Design review of a minibinder against a flavobacterial NUDIX hydrolase

A loop tryptophan is the most distinctive residue of this site on a NUDIX hydrolase from Flavobacteriia. All structures and binding effects described here are computed, not measured.

Target sequence: MLTKARKSKNVTSFQEFLNRISKLKNLPLPGLESQLKMAAVERLDEMRRTAMKARNHKEASVMMLVYPKNDIPHFVLIERAHTKGKHSGQIAFPGGRKEKTDTDNSVTALRETEEEIGISMEQQHLITSLTSLYIPPSNYMVYPYLAFAKAELQFKAQPSEVKSIIEIELSELLEDNNVSKTVLSTSYMKEVSVPCFYFGDVMVWGATAMMLQEIKDYFLQAE

Starting minibinder, 63 residues: NIFSQIFGNREEAEEFYERALRRYRELESILENGGDLSEEEYQDYEALDFLLFLYLAWQAAEQ

The predicted pose of the binder on its target:
Amino acid sequence: MLTKARKSKNVTSFQEFLNRISKLKNLPLPGLESQLKMAAVERLDEMRRTAMKARNHKEASVMMLVYPKNDIPHFVLIERAHTKGKHSGQIAFPGGRKEKTDTDNSVTALRETEEEIGISMEQQHLITSLTSLYIPPSNYMVYPYLAFAKAELQFKAQPSEVKSIIEIELSELLEDNNVSKTVLSTSYMKEVSVPCFYFGDVMVWGATAMMLQEIKDYFLQAE
Amino acid sequence: NIFSQIFGNREEAEEFYERALRRYRELESILENGGDLSEEEYQDYEALDFLLFLYLAWQAAEQ
């Protein structure tokens, strides 16, 4: 059955994480090909052409922030809030729209993380940018970033933007058997089975899952 | 391939796309005009955003 010991080349201490990120800087990003694993799309060249046709797109940035908790590396996602906190939204990275005062997209990621979950920009240490992801229906280009914090964090959710804070062990992302399928349906479309991650009871799909897949592959190749 | 399970032919795929896009733009317009969506409508809007992305990716791959 499962060769769990060999597959759990997971990062189980924060020092192991720090060692891993020094290697990441020397490796190419897994890229769109990796992201597409969580969209069930196999035609990379066609997707690249679609992204290259994006015009006058809106810009947003998101943050994968890794931090120690009892020496175990974790990352944080949020359950988005809508209507001044009255409604639950998708599970997503901290992040948001670029503002005029942001000097670049990395600043957007840092600022939105501080605003939404209360982690100051100075506690966030950028490691690298990840592969941008174009979302044609909304005409957004999403710029994901990877960062770490040096110490345990105390989160303060901004209630109009964040319904809940979700902490996940990095090792849960890096496991082999965390992918399944979920069914998306509405009264106006067919039911569609899409890939998703499960982290315990937490289910993640959509663009967030696509970006998580690149991060997973990136960390796994850095052994 | 999840799309081969959903779209039996081009006509069915085009009907799906037209209905999904129409609904998505309807919900988008409400938000853009300062309105609000119910929890169910937000869930539909988020699902449609991704499903339309997948459809466009699938359609591009068929070209």

Helix 3 of the binder sets Phe50 against that tryptophan, Trp205, and runs from the target's His82 and His87 past its Pro136 and Pro137 to its Val41. Helices 1 and 2 add contacts along the target's Tyr188 to Val194 stretch. Each mutant is made from the parent sequence, meaning the best design so far, and compared with it.

Ala61Gly seems to leave predicted affinity about intact. The alanine, at the end of helix 3, rests against target Arg43, while glycine makes no lasting contact. That methyl group apparently contributes little, and the parent sequence stays as it is.

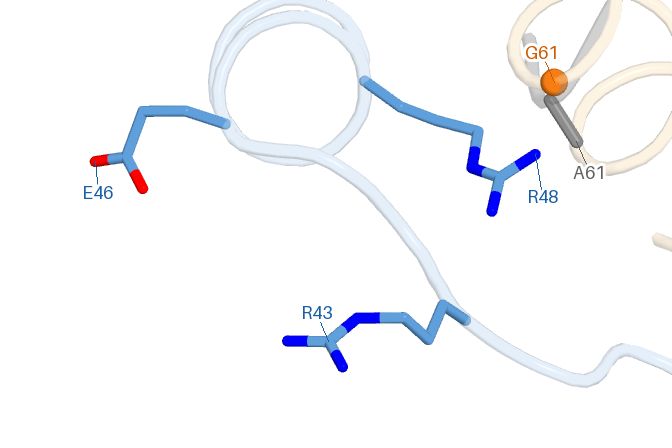
Ala61Gly beside target Arg43, Glu46 and Arg48, with the old side chain gray, the new one orange and target residues blue. Throughout, dashed lines are the polar contacts of just the one model drawn; the text counts only contacts that most of the models share.

Following Tyr24Phe/Glu39Thr, the target is expected to be bound better than by the parent sequence. In helix 2, Phe24 keeps the tyrosine's contact with target Pro137 and adds Ser138. In helix 3, Thr39 hydrogen-bonds to target His87, which the glutamate only lies against. Binder Asp49 also gains hydrogen bonds to the side chain and backbone of Ser138. Better polar pairing may explain the gain, though neither mutation can be credited alone. Both are carried forward.

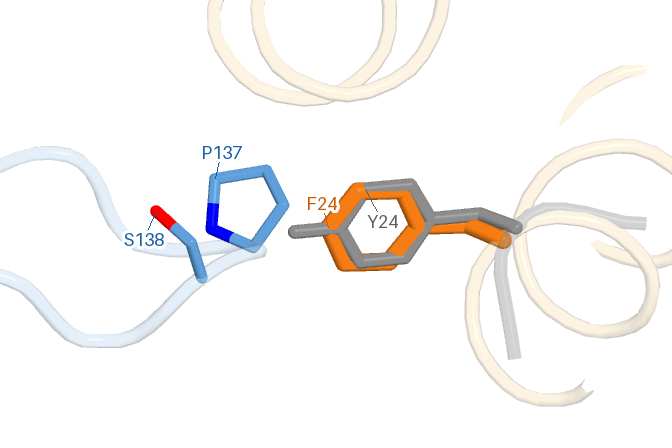
Tyr24Phe with target Pro137 and Ser138.

In the Ala20Glu mutant, the modelled interaction with the target is preserved. The helix 2 alanine just grazes target Tyr188, whereas glutamate lies against that ring and hydrogen-bonds to target Thr186. The cost of taking a carboxylate out of water may cancel the benefit. The mutation is not kept.

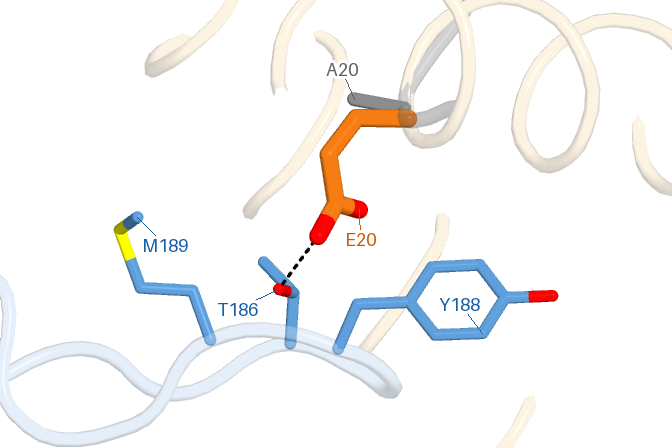
Ala20Glu with target Thr186, Tyr188 and Met189.

When introduced into this binder, Asp49His/Phe50Thr severely impairs predicted binding. In the parent sequence, Asp49 bonds to target Ser138, and Phe50 nestles among target Val194, Trp205, Gly206 and Met210. The mutant cannot be placed reliably, so its contacts are unknown. It probably loses a polar anchor and a large hydrophobic surface from mid-helix 3 at once, and it is discarded.

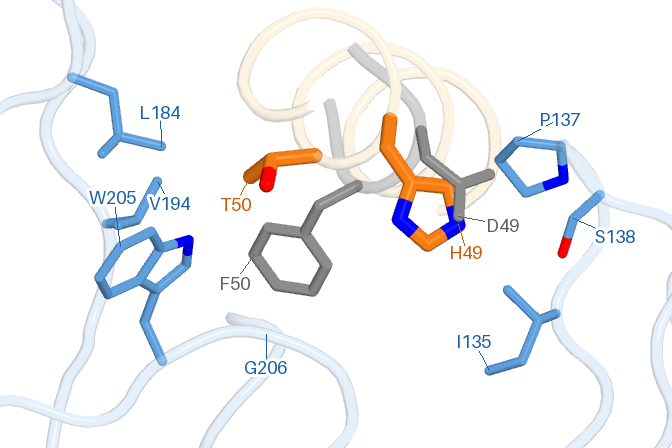
Asp49His/Phe50Thr with target residues including Ser138, Val194, Trp205 and Gly206.

According to the structural model, Ala57Ile increases binding to the target. Late in helix 3, alanine touches target Val41 and Met47, while isoleucine meets Leu36 and Val41. The larger, branched side chain likely fills this nonpolar patch better. Binder Phe53 and Leu54 also gain contacts with target Leu133 and Val194, respectively, and the backbone of binder Gln63 hydrogen-bonds to target Arg48. Ile57 joins the parent sequence.

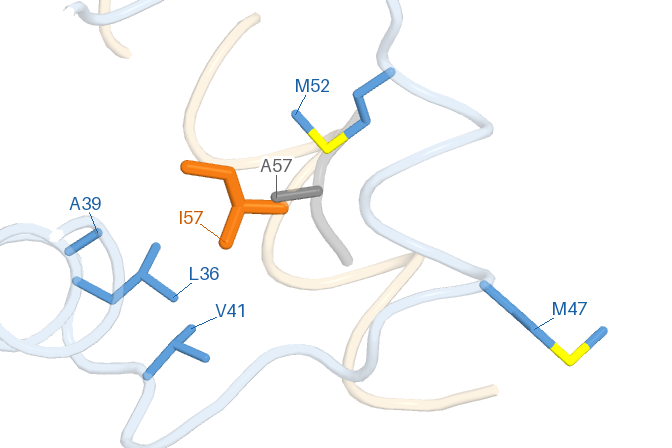
Ala57Ile with target Leu36, Ala39, Val41, Met47 and Met52.

Asn1Ser/Phe50Tyr appears to enhance computed affinity. Tyr50 retains the ring contacts with target Trp205, Gly206 and Met210, gives up Val194, and hydrogen-bonds to the backbone of target Met38. Elsewhere, binder Glu28 forms a salt bridge with target Lys58 and Ile57 reaches target Ala39, while binder Trp58 leaves target Val41. Position 1 has no stable contact before or after, so the new hydroxyl is a plausible cause, but it is not tested alone. Both mutations are kept.

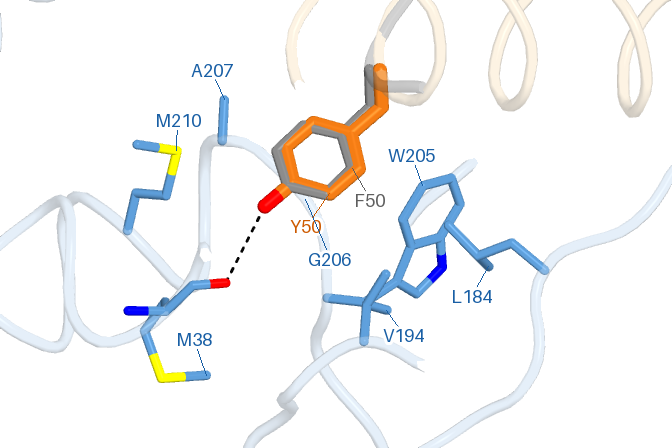
Phe50Tyr with target residues including Met38, Trp205, Gly206 and Met210.

Ile57Phe/Ala60Ile is predicted to render the binder far less sticky toward the target. Phe57 still meets target Leu36 and Val41 but trades Ala39 for Met47. Ala60 lies against target Arg48 and bonds to it through the backbone, whereas Ile60 only brushes the target's Glu46. Binder Ala61 loses target Val41, although Tyr50 gains target Val194. The combined bulk may lift the end of helix 3 out of place. Neither mutation is retained.

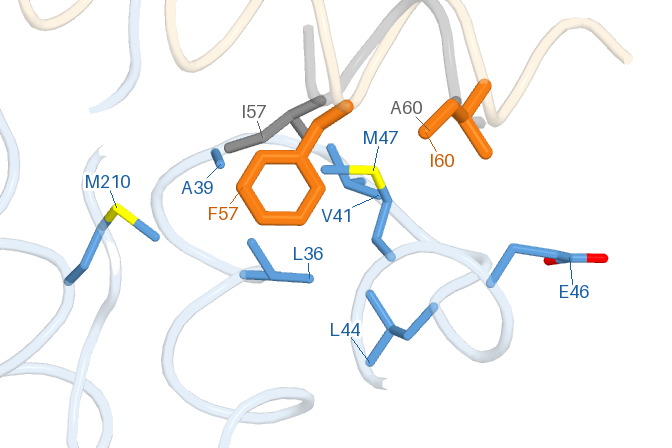
Ile57Phe/Ala60Ile with target residues including Leu36, Ala39, Val41, Glu46 and Met47.

Gln5Glu seems to leave modelled affinity much as it is. Neither side chain at this helix 1 position engages the target steadily, so the added charge probably faces solvent. A contact gained between binder Glu46 and target Gly89 brings no evident benefit, and Gln5 stays.

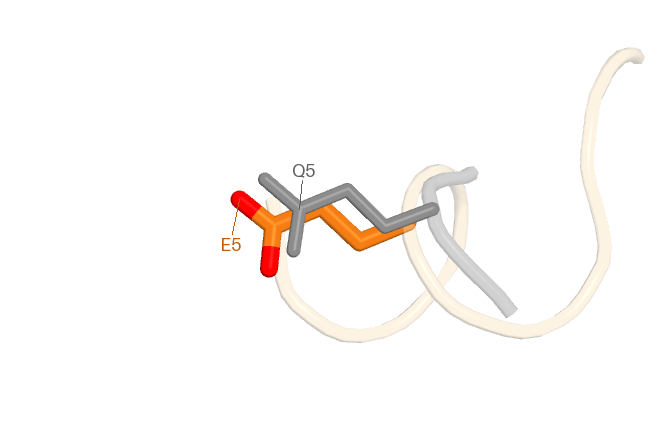
Gln5Glu, with no target residue near enough to draw.

Following Phe7Lys/Ala61Gln, the target is predicted to be bound worse than by the parent sequence. Phe7 in helix 1 skims target Lys190, and lysine there finds no lasting partner. Gln61 touches target Val41 as alanine does. Binder Ile6 and Trp58 both lose target Val192, and Tyr50 exchanges target Met210 for Val194. A positive charge near Lys190 may unsettle helix 1, though the larger residue at 61 could also contribute. The pair is dropped.

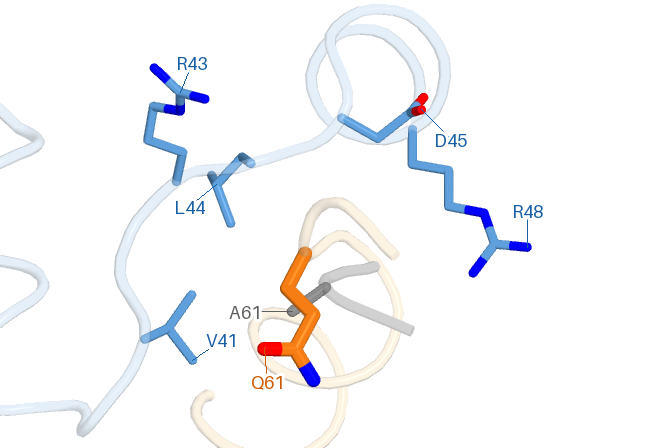
Ala61Gln with target Val41, Arg43, Leu44, Asp45 and Arg48.

In the Thr39Asp mutant, the computed interaction holds at about the same strength. Aspartate, like threonine, sits against target His87 and hydrogen-bonds to it, suggesting that either short polar side chain suits the imidazole. The backbone bond from binder Gln63 to target Arg48 disappears at no clear cost. The parent sequence keeps Thr39.

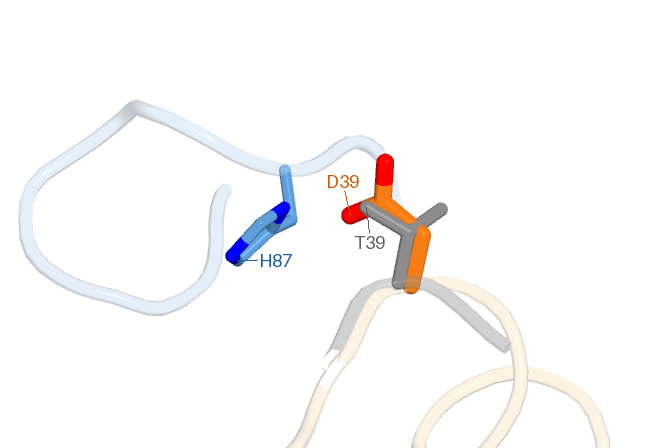
Thr39Asp with target His87.

Introduced together, Arg23Tyr/Asp49Thr impairs predicted binding. Tyrosine in helix 2 leans on target Tyr188 just as arginine does. Thr49, however, loses the aspartate's hydrogen bonds to target Ser138 and only grazes Ile135, Pro137 and Ser138. New contacts from binder Glu46 to target Gly89 and from Tyr50 to target Val194 do not compensate. The missing carboxylate is the likelier cause, although the two mutations are not separated. Neither is kept.

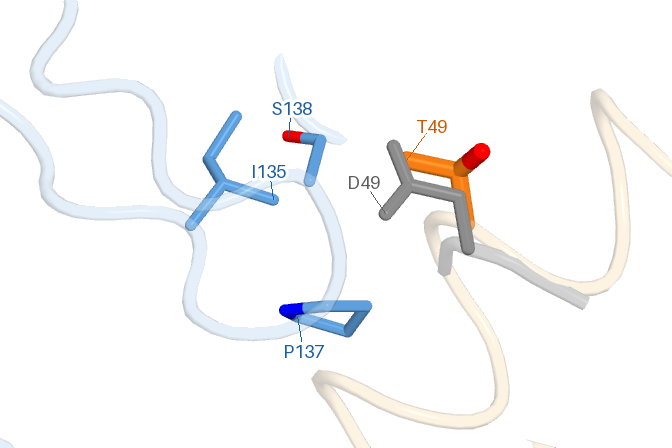
Asp49Thr with target Ile135, Pro137 and Ser138.

According to the model, Ser38Tyr/Ala61Glu decreases binding to the target. Position 38, in the binder loop before helix 3, makes no steady contact with either side chain. Glu61 replaces the alanine's close fit against target Val41 with glancing contacts to Ala40, Val41 and Arg48, and binder Glu46 loses its hydrogen bond to target His82. A charge may suit the valine poorly, or the tyrosine may disturb the start of the helix. The parent sequence is unchanged.

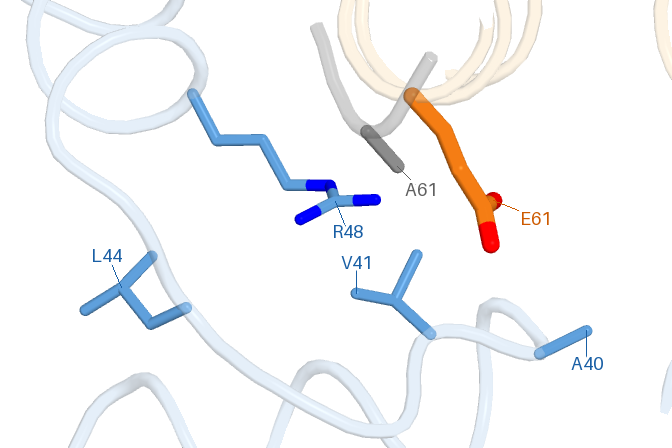
Ala61Glu with target Ala40, Val41, Leu44 and Arg48.

Phe24Val/Leu54Pro is expected to make the binder much less sticky toward the target. In the parent sequence, Phe24 covers target Pro137 and Ser138, and Leu54 meets target Ala39. No trustworthy complex emerges for the mutant. Proline lacks the backbone NH that a helix needs and may kink helix 3, while valine has less reach than the ring it replaces. The mutant is set aside.

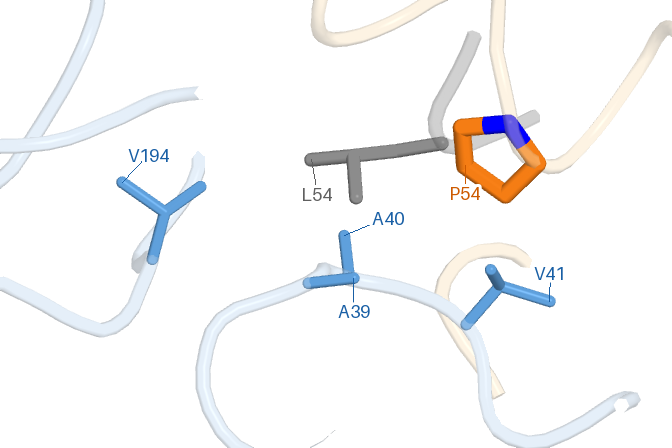
Leu54Pro with target Ala39, Ala40, Val41 and Val194.

Phe24Val/Leu51Trp seems to diminish predicted affinity sharply. Leu51 in helix 3 normally rests on target Val192, and again the mutant has no dependable placement. Tryptophan may be too large for that space. Phe24Val is common to this mutant and the previous one, however, so losing the ring over target Pro137 could contribute to both results. Neither mutation goes forward.

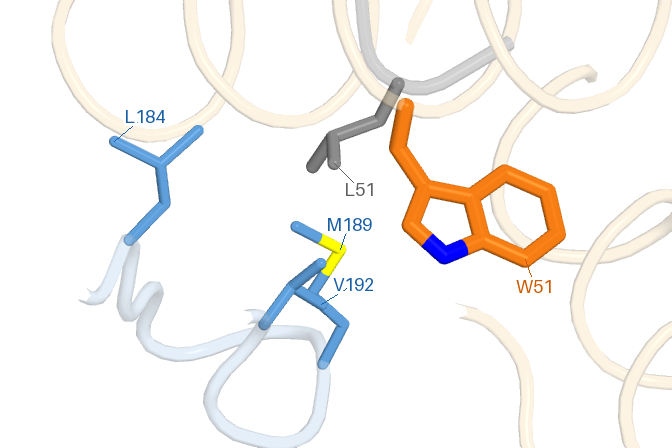
Leu51Trp with target Leu184, Met189 and Val192.

Following Glu28Lys/Asp44Gly, the target is expected to be bound about as well as by the parent sequence. In helix 2, Lys28 gives up the salt bridge to target Lys58 and hydrogen-bonds to the backbone of target Pro137, which binder Arg25 releases. Gly44 in helix 3 loses the aspartate's contact with target Thr186, and Tyr50 loses its bond to target Met38. The contacts do not explain why so little changes, but they suggest that none of these lost interactions is essential. The pair is not adopted.

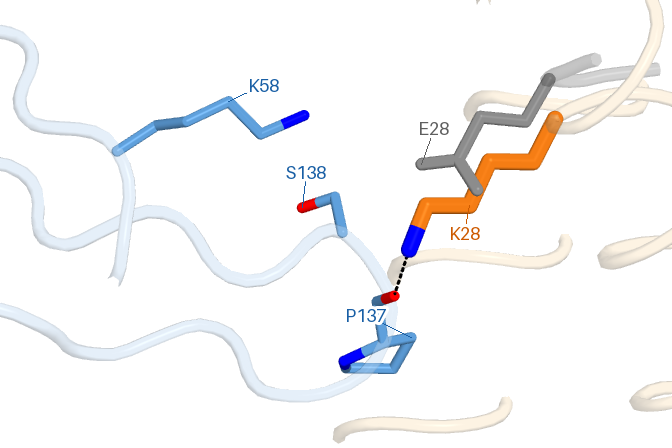
Glu28Lys with target Lys58, Pro137 and Ser138.

The best design overall carries Asn1Ser/Tyr24Phe/Glu39Thr/Phe50Tyr/Ala57Ile and is predicted to bind far better than the starting minibinder.

Final sequence: SIFSQIFGNREEAEEFYERALRRFRELESILENGGDLSTEEYQDYEALDYLLFLYLIWQAAEQ

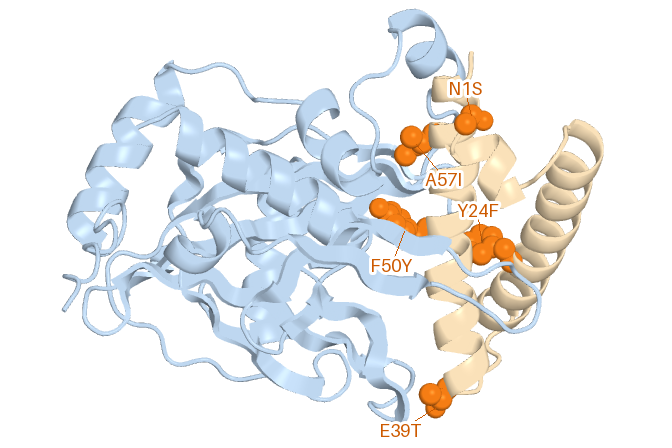
The final complex, with the target pale blue, the binder pale orange and side chains that differ from the start as orange spheres.

Against this target, the predictions favor an unbroken helix 3 carrying most of the interface. They favor an aromatic ring at binder position 50 against target Trp205 and Met210, with tyrosine in the best design, and a branched aliphatic residue at 57 against target Leu36 and Val41. That isoleucine is the only gain traced to a single mutation. Around target Pro137 and Ser138, they favor phenylalanine at 24 and a hydrogen-bonding aspartate at 49, while target His87 suits a short polar residue at 39, either threonine or aspartate. Binder Leu52, Phe53 and Leu56 cover the target's prolines but remain untested, and positions 5, 20, 28 and 44 tolerate the changes tried.

The cautions all come from paired mutations, so individual blame is uncertain. The predictions favor keeping binder positions 60 and 61 small, and avoiding lysine at 7, valine at 24, the loss of Asp49 or the ring at 50, bulky aromatics at 51 or 57, and proline within helix 3.